A binder for the invasion associated locus B family protein from Hyphomicrobiales faces a chemically mixed site. Nonpolar side chains on the target's strands lie among arginines, aspartates and exposed backbone groups, so covering the former risks stripping water from the latter without offering a partner in return. All structures and binding effects described here are predictions, obtained by evaluating modelled interfaces rather than by measurement.

The target sequence is: MKPSEVVLPPGVAPGQYVRSIRPFPNWTLICDENRAKKQRICNISQEILGPAGTLVFSWSLAAMADGRPIMILRTPAGSAAGKILVDLHDGQPSVEVQVYGCDARLCIAYQPVDPRLRAAIETERVVGISYDLKENGAVRTVAFRAPLAGVKQALSAI

The starting design, a helical minibinder of 81 residues, is: MSEEKEEYIKELLEYFSKYFGEEQLKFIEEILRKLDEDFLRYILKRAKKSKKPTSILEEIILNHNSEEGLKQMVRFFKDGR

Co-folded model of the target and the binder:
């Protein structure tokens, strides 16, 4: 537990809120537990860094309130008008994920985990991800690879 | 649904309407209606102090509060459903 790194919710004593961070290949399992309320929220996250060590993309696998799995995708704020392309390399067209909205910090998008994405996770594919970034009136494409190996192992640890 | 819960949802949708479009607001409303009143009161208080709607929305989406939800997600990957 890292109480100095967490702002406690009102009415929660120190030691009643626990964040665990467990590394797996390419992915990190992050669980937050409110022991007073017996609530646990977990997500499995990957960050992609650019050449200068800046974050160019992140995504997280999480459960919605009803248990359905969803990917949360995050891109830099300059991608506000675009969509995120996820090439699963499964012989089908790229998945097109519409950017949901942005604030000054980042843009966010959501992709339910369908059979194609589930299969890509199960077979530990390396997928292609790209999005357009608009800076100073010019558009450039940011493209990179994201390995899915490790998600299964992290899921088993929940 | 209590009158208080409906008012919290209305205020949250007004907050998000400054940043997101109609299709996104429909999705957000569906999620908000599944959350309990205590959480809605909490997150509305947070939203009133925030200019980071993506952070607020992420917390709303990720606020699933049960071991059962996590188990259902794990089962999805095992069963292919």
């Amino acid at each position: 537990m890292k109480p100095s790194e967490v702002v406690l919710p009102p009415g929660v004593a120190p030691g009643q809120y626990v964040r665990s961070i467990r590394p797996f290949p390419n992915w990190t399992l992050i669980c937050d537990e409110n022991r007073a309320k017996k609530q646990r929220i977990c997500n499995i996250s990957q960050e992609i860094l650019g050449p200068a060590g800046t974050l160019v993309f992140s995504w997280s696998l999480a459960a919605m309130a009803d248990g359905r799995p969803i990917m949360i995708l995050r891109t830099p704020a300059g991608s506000a008008a675009g969509k995120i392309l996820v090439d699963l390399h499964d012989g089908q067209p790229s998945v097109e994920v519409q950017v949901y909205g942005c604030d000054a910090r980042l843009c966010i998008a959501y992709q339910p985990v369908d059979p194609r994405l589930r299969a890509a996770i199960e077979t530990e594919r390396v997928v292609g991800i790209s999005y357009d970034l608009k800076e100073n009136g010019a558009v450039r494409t940011v493209a990179f690879r994201a390995p899915l190996a490790g998600v299964k192992q992290a899921l088993s640890a929940i | 649904m209590s009158e208080e819960k409906e008012e919290y949802i209305k205020e949250l949708l007004e907050y998000f309407s400054k940043y997101f479009g109609e299709e996104q607001l429909k999705f957000i409303e569906e999620i908000l209606r599944k959350l309990d009143e205590d959480f809605l009161r909490y997150i509305l208080k947070r939203a009133k102090k925030s200019k980071k709607p993506t952070s607020i929305l992420e917390e709303i989406i990720l606020n699933h509060n049960s071991e059962e939800g996590l188990k259902q997600m794990v089962r999805f990957f095992k069963d292919g459903r």

Each variant carries edits to the binder and is compared with the parent sequence, the best design up to that point.

With p.Glu67Asp + p.Phe76Met + p.Phe77Tyr included, the binder is predicted to underperform the parent sequence. Asp67 keeps the salt bridge to target Arg40, but positions 76 and 77 both lose target Pro69 and Val113. Tyr77 also leaves target Leu61, while reaching target Glu122. Poorer nonpolar packing is a plausible cause, although no edit is isolated.

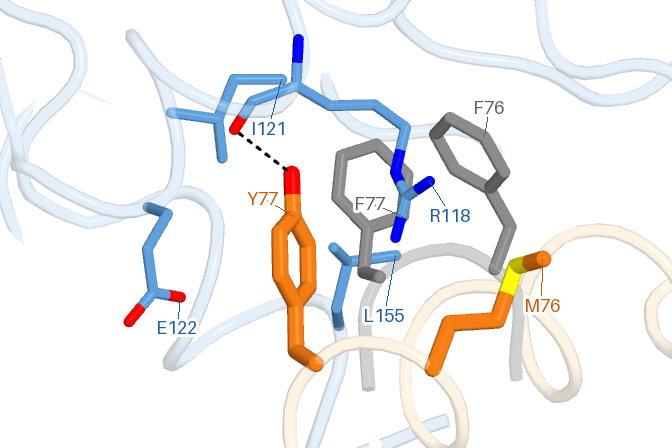
Edits p.Phe76Met + p.Phe77Tyr near target Arg118, Ile121, Glu122 and Leu155, with the old binder laid onto the new pose, old side chains gray, new ones orange and target residues blue. These views use one predicted model apiece and draw its polar contacts as dashes; only those that persist from model to model count as bonds in the text.

When p.Thr54His + p.Asn63Trp is introduced, the modelled complex is weaker. His54 still hydrogen-bonds to target Asp103, but loses the threonine's backbone bond to that residue and its contact with target Cys102. Trp63, like the asparagine, only grazes the target. The imidazole may be too bulky to sit closely against this loop.

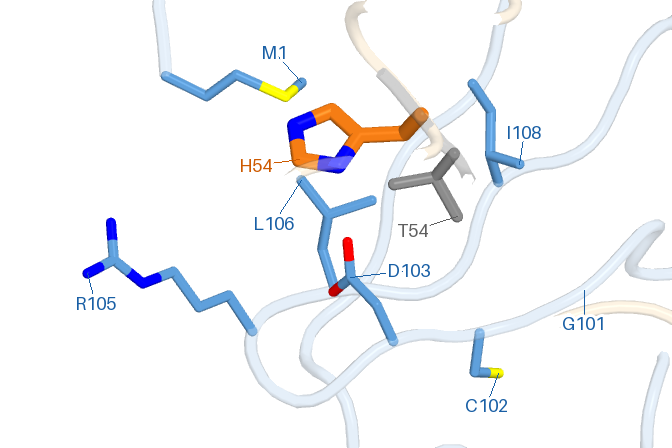
Edit p.Thr54His with target Met1, Cys102, Asp103, Leu106 and Ile108.

Between the parent sequence and the p.Thr54Ala + p.His64Met variant, neither is predicted to bind better. Ala54 gives up the side-chain hydrogen bond to target Asp103 but keeps the backbone one, and binder Ser55 now bonds to that aspartate, perhaps compensating. The new methionine retains contact with target Met64 but not Ala65. Neither edit is kept here.

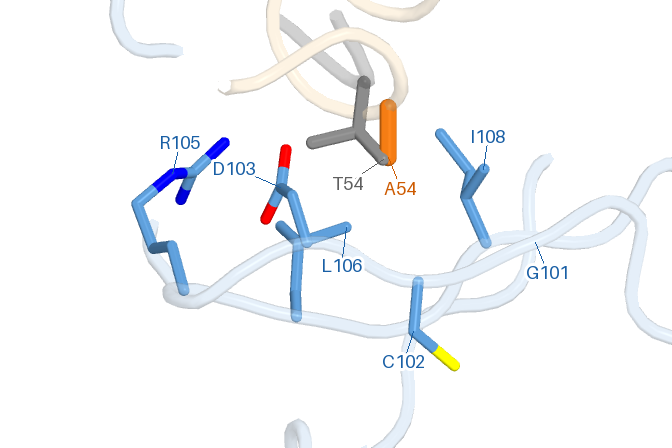
Edit p.Thr54Ala with target Cys102, Asp103, Leu106 and Ile108.

As long as it carries p.Thr54Ala + p.Ile61Phe, the binder is expected to outbind the parent sequence. Ala54 again preserves the backbone bond to target Asp103. Where Ile61 meets only target Tyr110, Phe61 also reaches target Ile72 and Ile108, which suggests that the ring covers the nonpolar strand surface more fully. Both edits are carried forward.

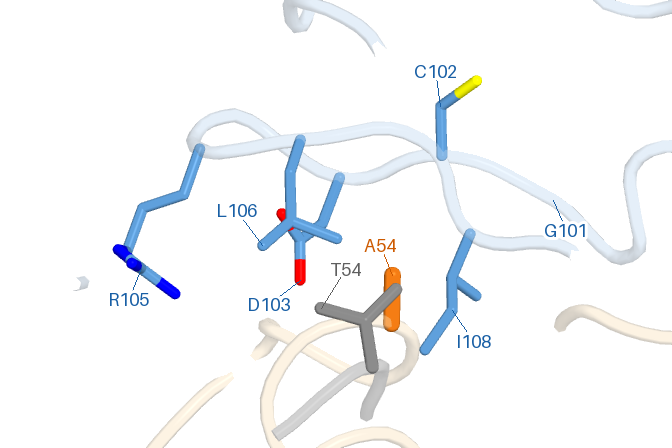
Edit p.Thr54Ala beside target Gly101, Cys102, Asp103 and Ile108.

Introducing p.Phe27Trp + p.Glu30Asp + p.Leu70Val weakens the predicted complex. Trp27 adds contact with target Tyr100, but Asp30 loses the glutamate's salt bridge to target Arg68. Val70 trades target Arg40 and Cys42 for Ile41, and the bridge from binder Glu67 to target Arg40 disappears. The shortened side chains may cost more than the indole returns.

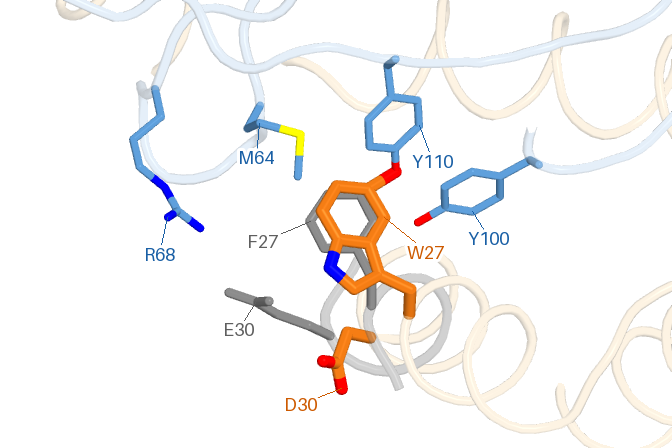
Edits p.Phe27Trp + p.Glu30Asp with target Met64, Arg68, Tyr100 and Tyr110.

Of the parent sequence and the p.Glu58Asp variant, the better predicted binder is the variant. Asp58 keeps the salt bridge to target Arg74 and the packing against target Ile108, and adds hydrogen bonds to the side chain and backbone of target Ser4. The shorter acid appears to place its charge where it can serve both polar partners. The edit is retained.

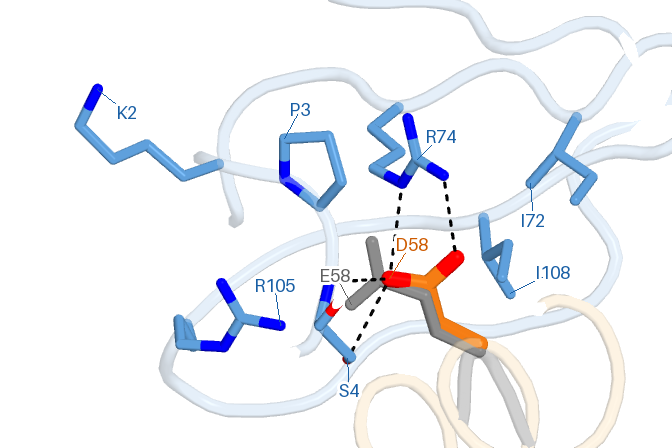
Edit p.Glu58Asp with target Ser4, Arg74 and Ile108.

With p.Ile31Leu + p.Asp58Pro in place, predicted binding falls far below that of the parent sequence. Leu31 loses the isoleucine's contact with target Met64. Pro58 lies against target Ile72 and Ile108 but forfeits the bonds to target Arg74 and Ser4. Lacking an amide hydrogen, proline may also disturb its helix.

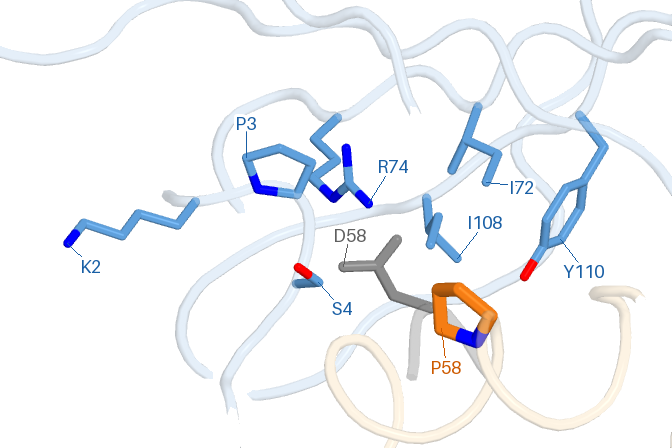
Edit p.Asp58Pro with target Ser4, Ile72, Arg74 and Ile108.

When p.Ile28Tyr is introduced, the computed complex is weaker. Ile28 has no persistent target contact in the parent sequence, whereas Tyr28 rests on target Tyr100. However, binder Phe20 loses that same tyrosine and binder Ala54 loses target Ile108, so the new ring may be displacing existing packing.

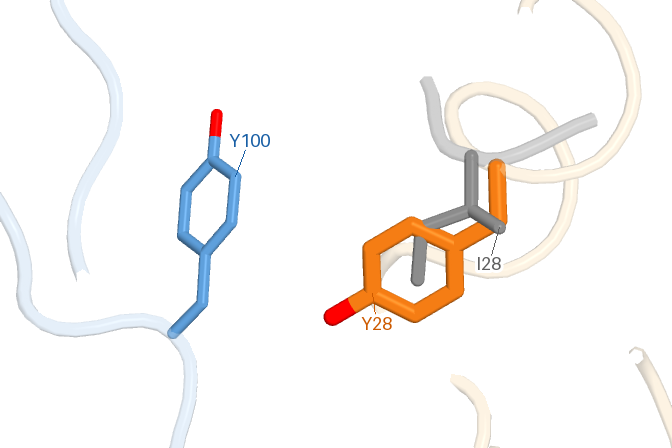
Edit p.Ile28Tyr with target Tyr100.

Comparing the p.Asn65Thr + p.Glu67Asp variant with the parent sequence, the prediction favors the parent. Thr65 exchanges a hydrogen bond to target Gln39 for bonds to the backbone of target Ala63 and Met64. Asp67 loses the salt bridge to target Arg40, possibly for want of reach, and the new bonds apparently do not offset the losses.

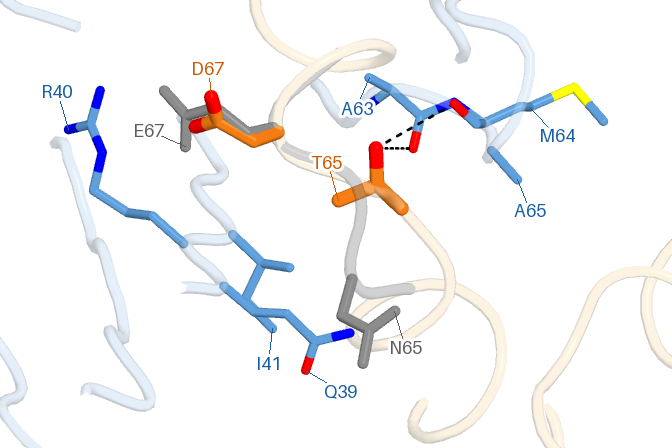
Edits p.Asn65Thr + p.Glu67Asp with target Gln39, Arg40, Ala63 and Met64.

As long as p.Leu57Phe + p.Phe61Trp + p.Glu67Asp is included, the binder is expected to trail the parent sequence. Position 57 shifts from target Tyr100 to Ile108, while Trp61 leaves target Tyr110 for Ala62 and Ile70. Asp67 again fails to pair with target Arg40. Either the rearranged packing or the missing salt bridge could be responsible.

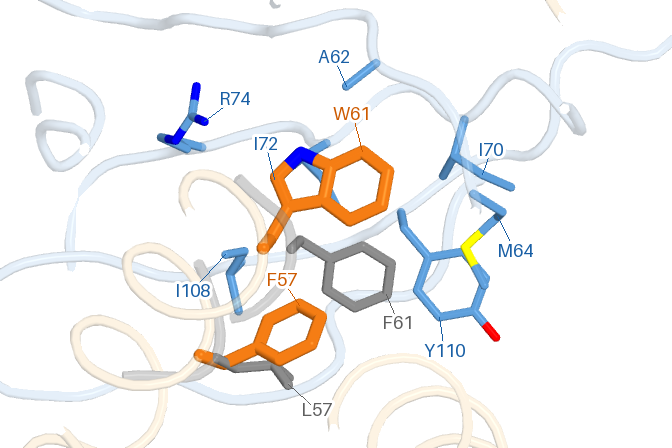
Edits p.Leu57Phe + p.Phe61Trp with target Ala62, Ile70, Ile72, Ile108 and Tyr110.

Once p.Glu30Gln + p.Asn63Val + p.Gly69Phe is introduced, the modelled complex is much weaker. Neutral Gln30 loses the salt bridge to target Arg68, and Val63 cannot reproduce the asparagine's hydrogen bond to the backbone of target Val7. Phe69 gains contact with target Ala65, probably a poor exchange for those polar interactions.

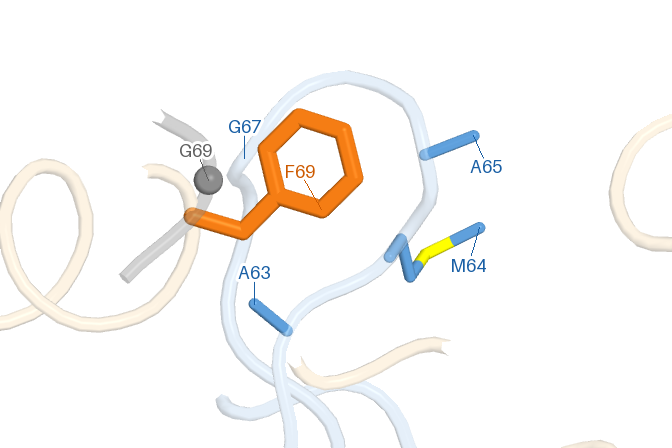
Edit p.Gly69Phe with target Ala63, Met64, Ala65 and Gly67.

Of the parent sequence and the p.Gln24Thr + p.Phe27Trp + p.Lys78Tyr variant, the parent is by far the better predicted binder. Thr24 keeps contact with target Tyr100, Trp27 loses target Met64, and position 78 remains peripheral. Binder Glu30 also loses its bridge to target Arg68. These changes do not readily explain so large a decline.

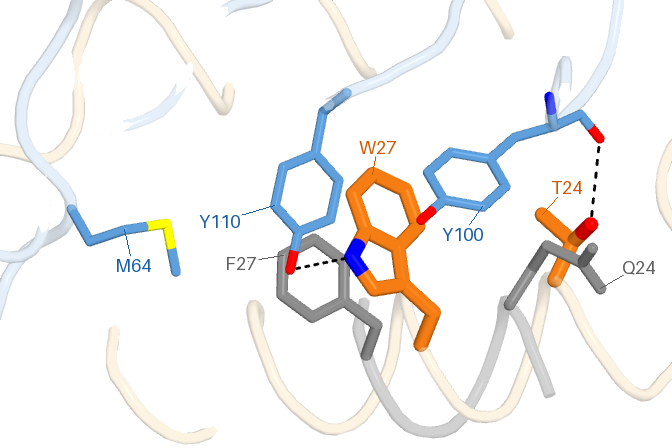
Edits p.Gln24Thr + p.Phe27Trp with target Met64, Tyr100 and Tyr110.

With p.His64Met as its only edit, the binder is predicted to outbind the parent sequence. The methionine gives up the histidine's hydrogen bond to the backbone of target Ala63, but keeps packing against target Ala63 and Met64 and reaches Ile70. A flexible nonpolar chain seems to suit this patch, though context may matter, since the earlier pairing with p.Thr54Ala brings no gain. The edit is carried forward.

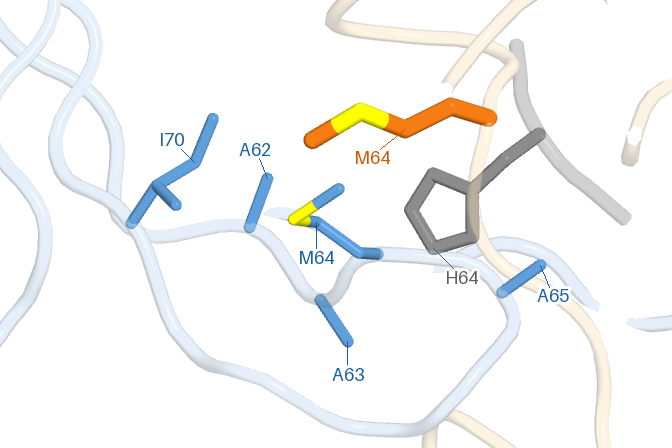
Edit p.His64Met with target Ala63, Met64 and Ile70.

When p.Asp79Glu is introduced, predicted binding is essentially no different. Either acid only brushes target Arg118, so the extra methylene has little to act on. The parent sequence stands.

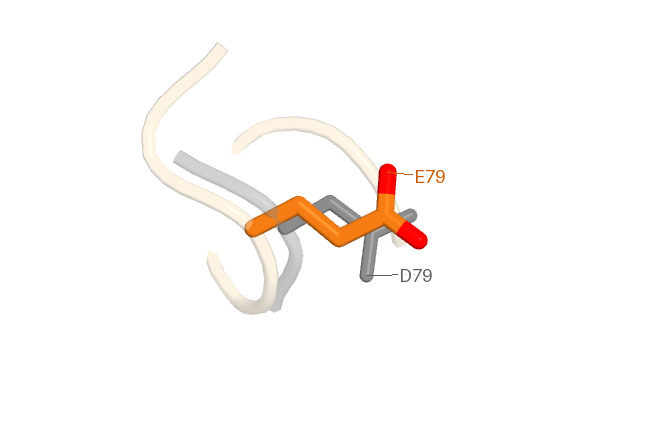
Edit p.Asp79Glu, with no target residue close enough to be drawn.

Between the parent sequence and the p.Gly69Gln variant, neither has a clear predicted advantage. Unlike the glycine, Gln69 hydrogen-bonds to the backbone of target Ala63 and lies against target Met64 and Ala65. Binder Lys34 meanwhile loses its salt bridge to target Asp66, and gains and losses may cancel. The edit is not kept.

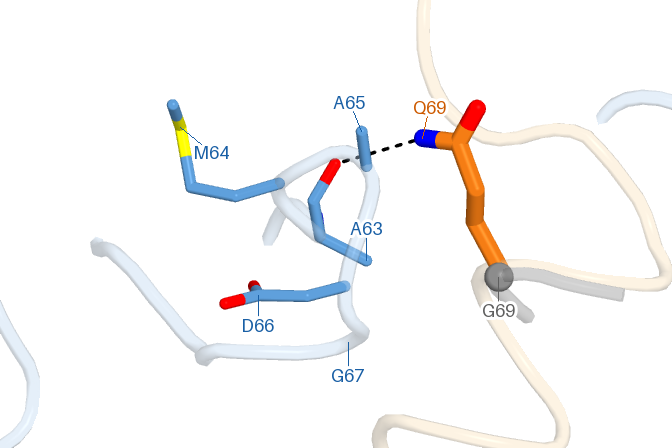
Edit p.Gly69Gln with target Ala63, Met64, Ala65 and Asp66.

As long as it includes p.Gly69Ser + p.Gln72Leu + p.Phe76Arg, the binder is expected to bind more tightly than the parent sequence. Ser69 and Leu72 turn marginal contacts into packing against target Ala65 and Asp66, respectively. Arg76 gives up target Pro69 but keeps the backbone bond to target Arg118, lies along target Gly67 and Arg68, and hydrogen-bonds to the backbone of target Asp66. Together the edits appear to engage this loop more fully, and all are retained.

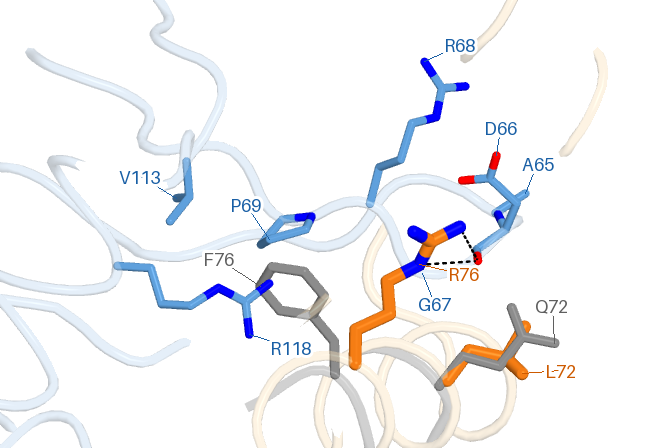
Edits p.Gln72Leu + p.Phe76Arg with target Asp66, Gly67, Arg68, Pro69 and Arg118.

The best design overall thus carries p.Thr54Ala + p.Glu58Asp + p.Ile61Phe + p.His64Met + p.Gly69Ser + p.Gln72Leu + p.Phe76Arg. It is predicted to bind far better than the starting design, and its interface is modelled with confidence.

Its sequence is: MSEEKEEYIKELLEYFSKYFGEEQLKFIEEILRKLDEDFLRYILKRAKKSKKPASILDEIFLNMNSEESLKLMVRRFKDGR

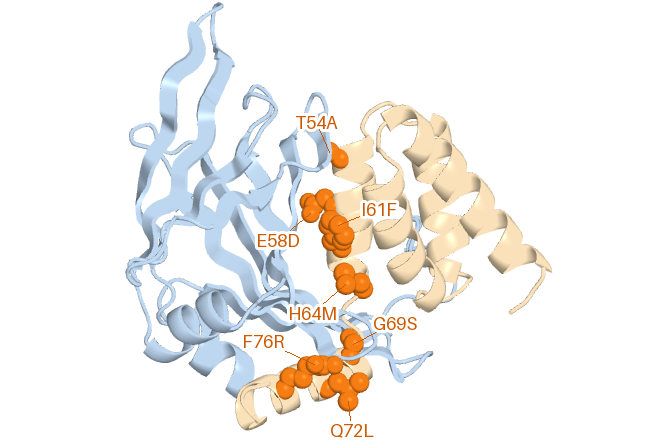
The whole final complex, with the target pale blue, the binder pale orange and side chains that differ from the start as orange spheres.

The predictions favor a binder that covers the target's nonpolar patches with fitted side chains. These include Phe61 on target Ile72 and Ile108, a methionine at binder position 64 against target Ala62 and Met64, and Phe20 and Phe27 around target Tyr100. Binder Leu70, Met73 and Phe77 extend the cover across target Cys42, Leu61, Pro69 and Leu155. Among polar positions, the clearest preference is for aspartate at 58, paired with target Arg74. Evidence from combined edits also favors a small residue at 54 whose backbone bonds to target Asp103, glutamates at 30 and 67 near target Arg68 and Arg40, and Ser69, Leu72 and Arg76 together along the loop around target Asp66.

The predictions disfavor tyrosine at binder position 28 and, with less certainty because other edits accompany them, proline at 58, histidine at 54, tryptophan at 27 or 61, aspartate at 67, and a shortened or neutralized acid at 30. Added bulk appears worthwhile mainly where it extends the packing without pulling neighboring residues from their partners.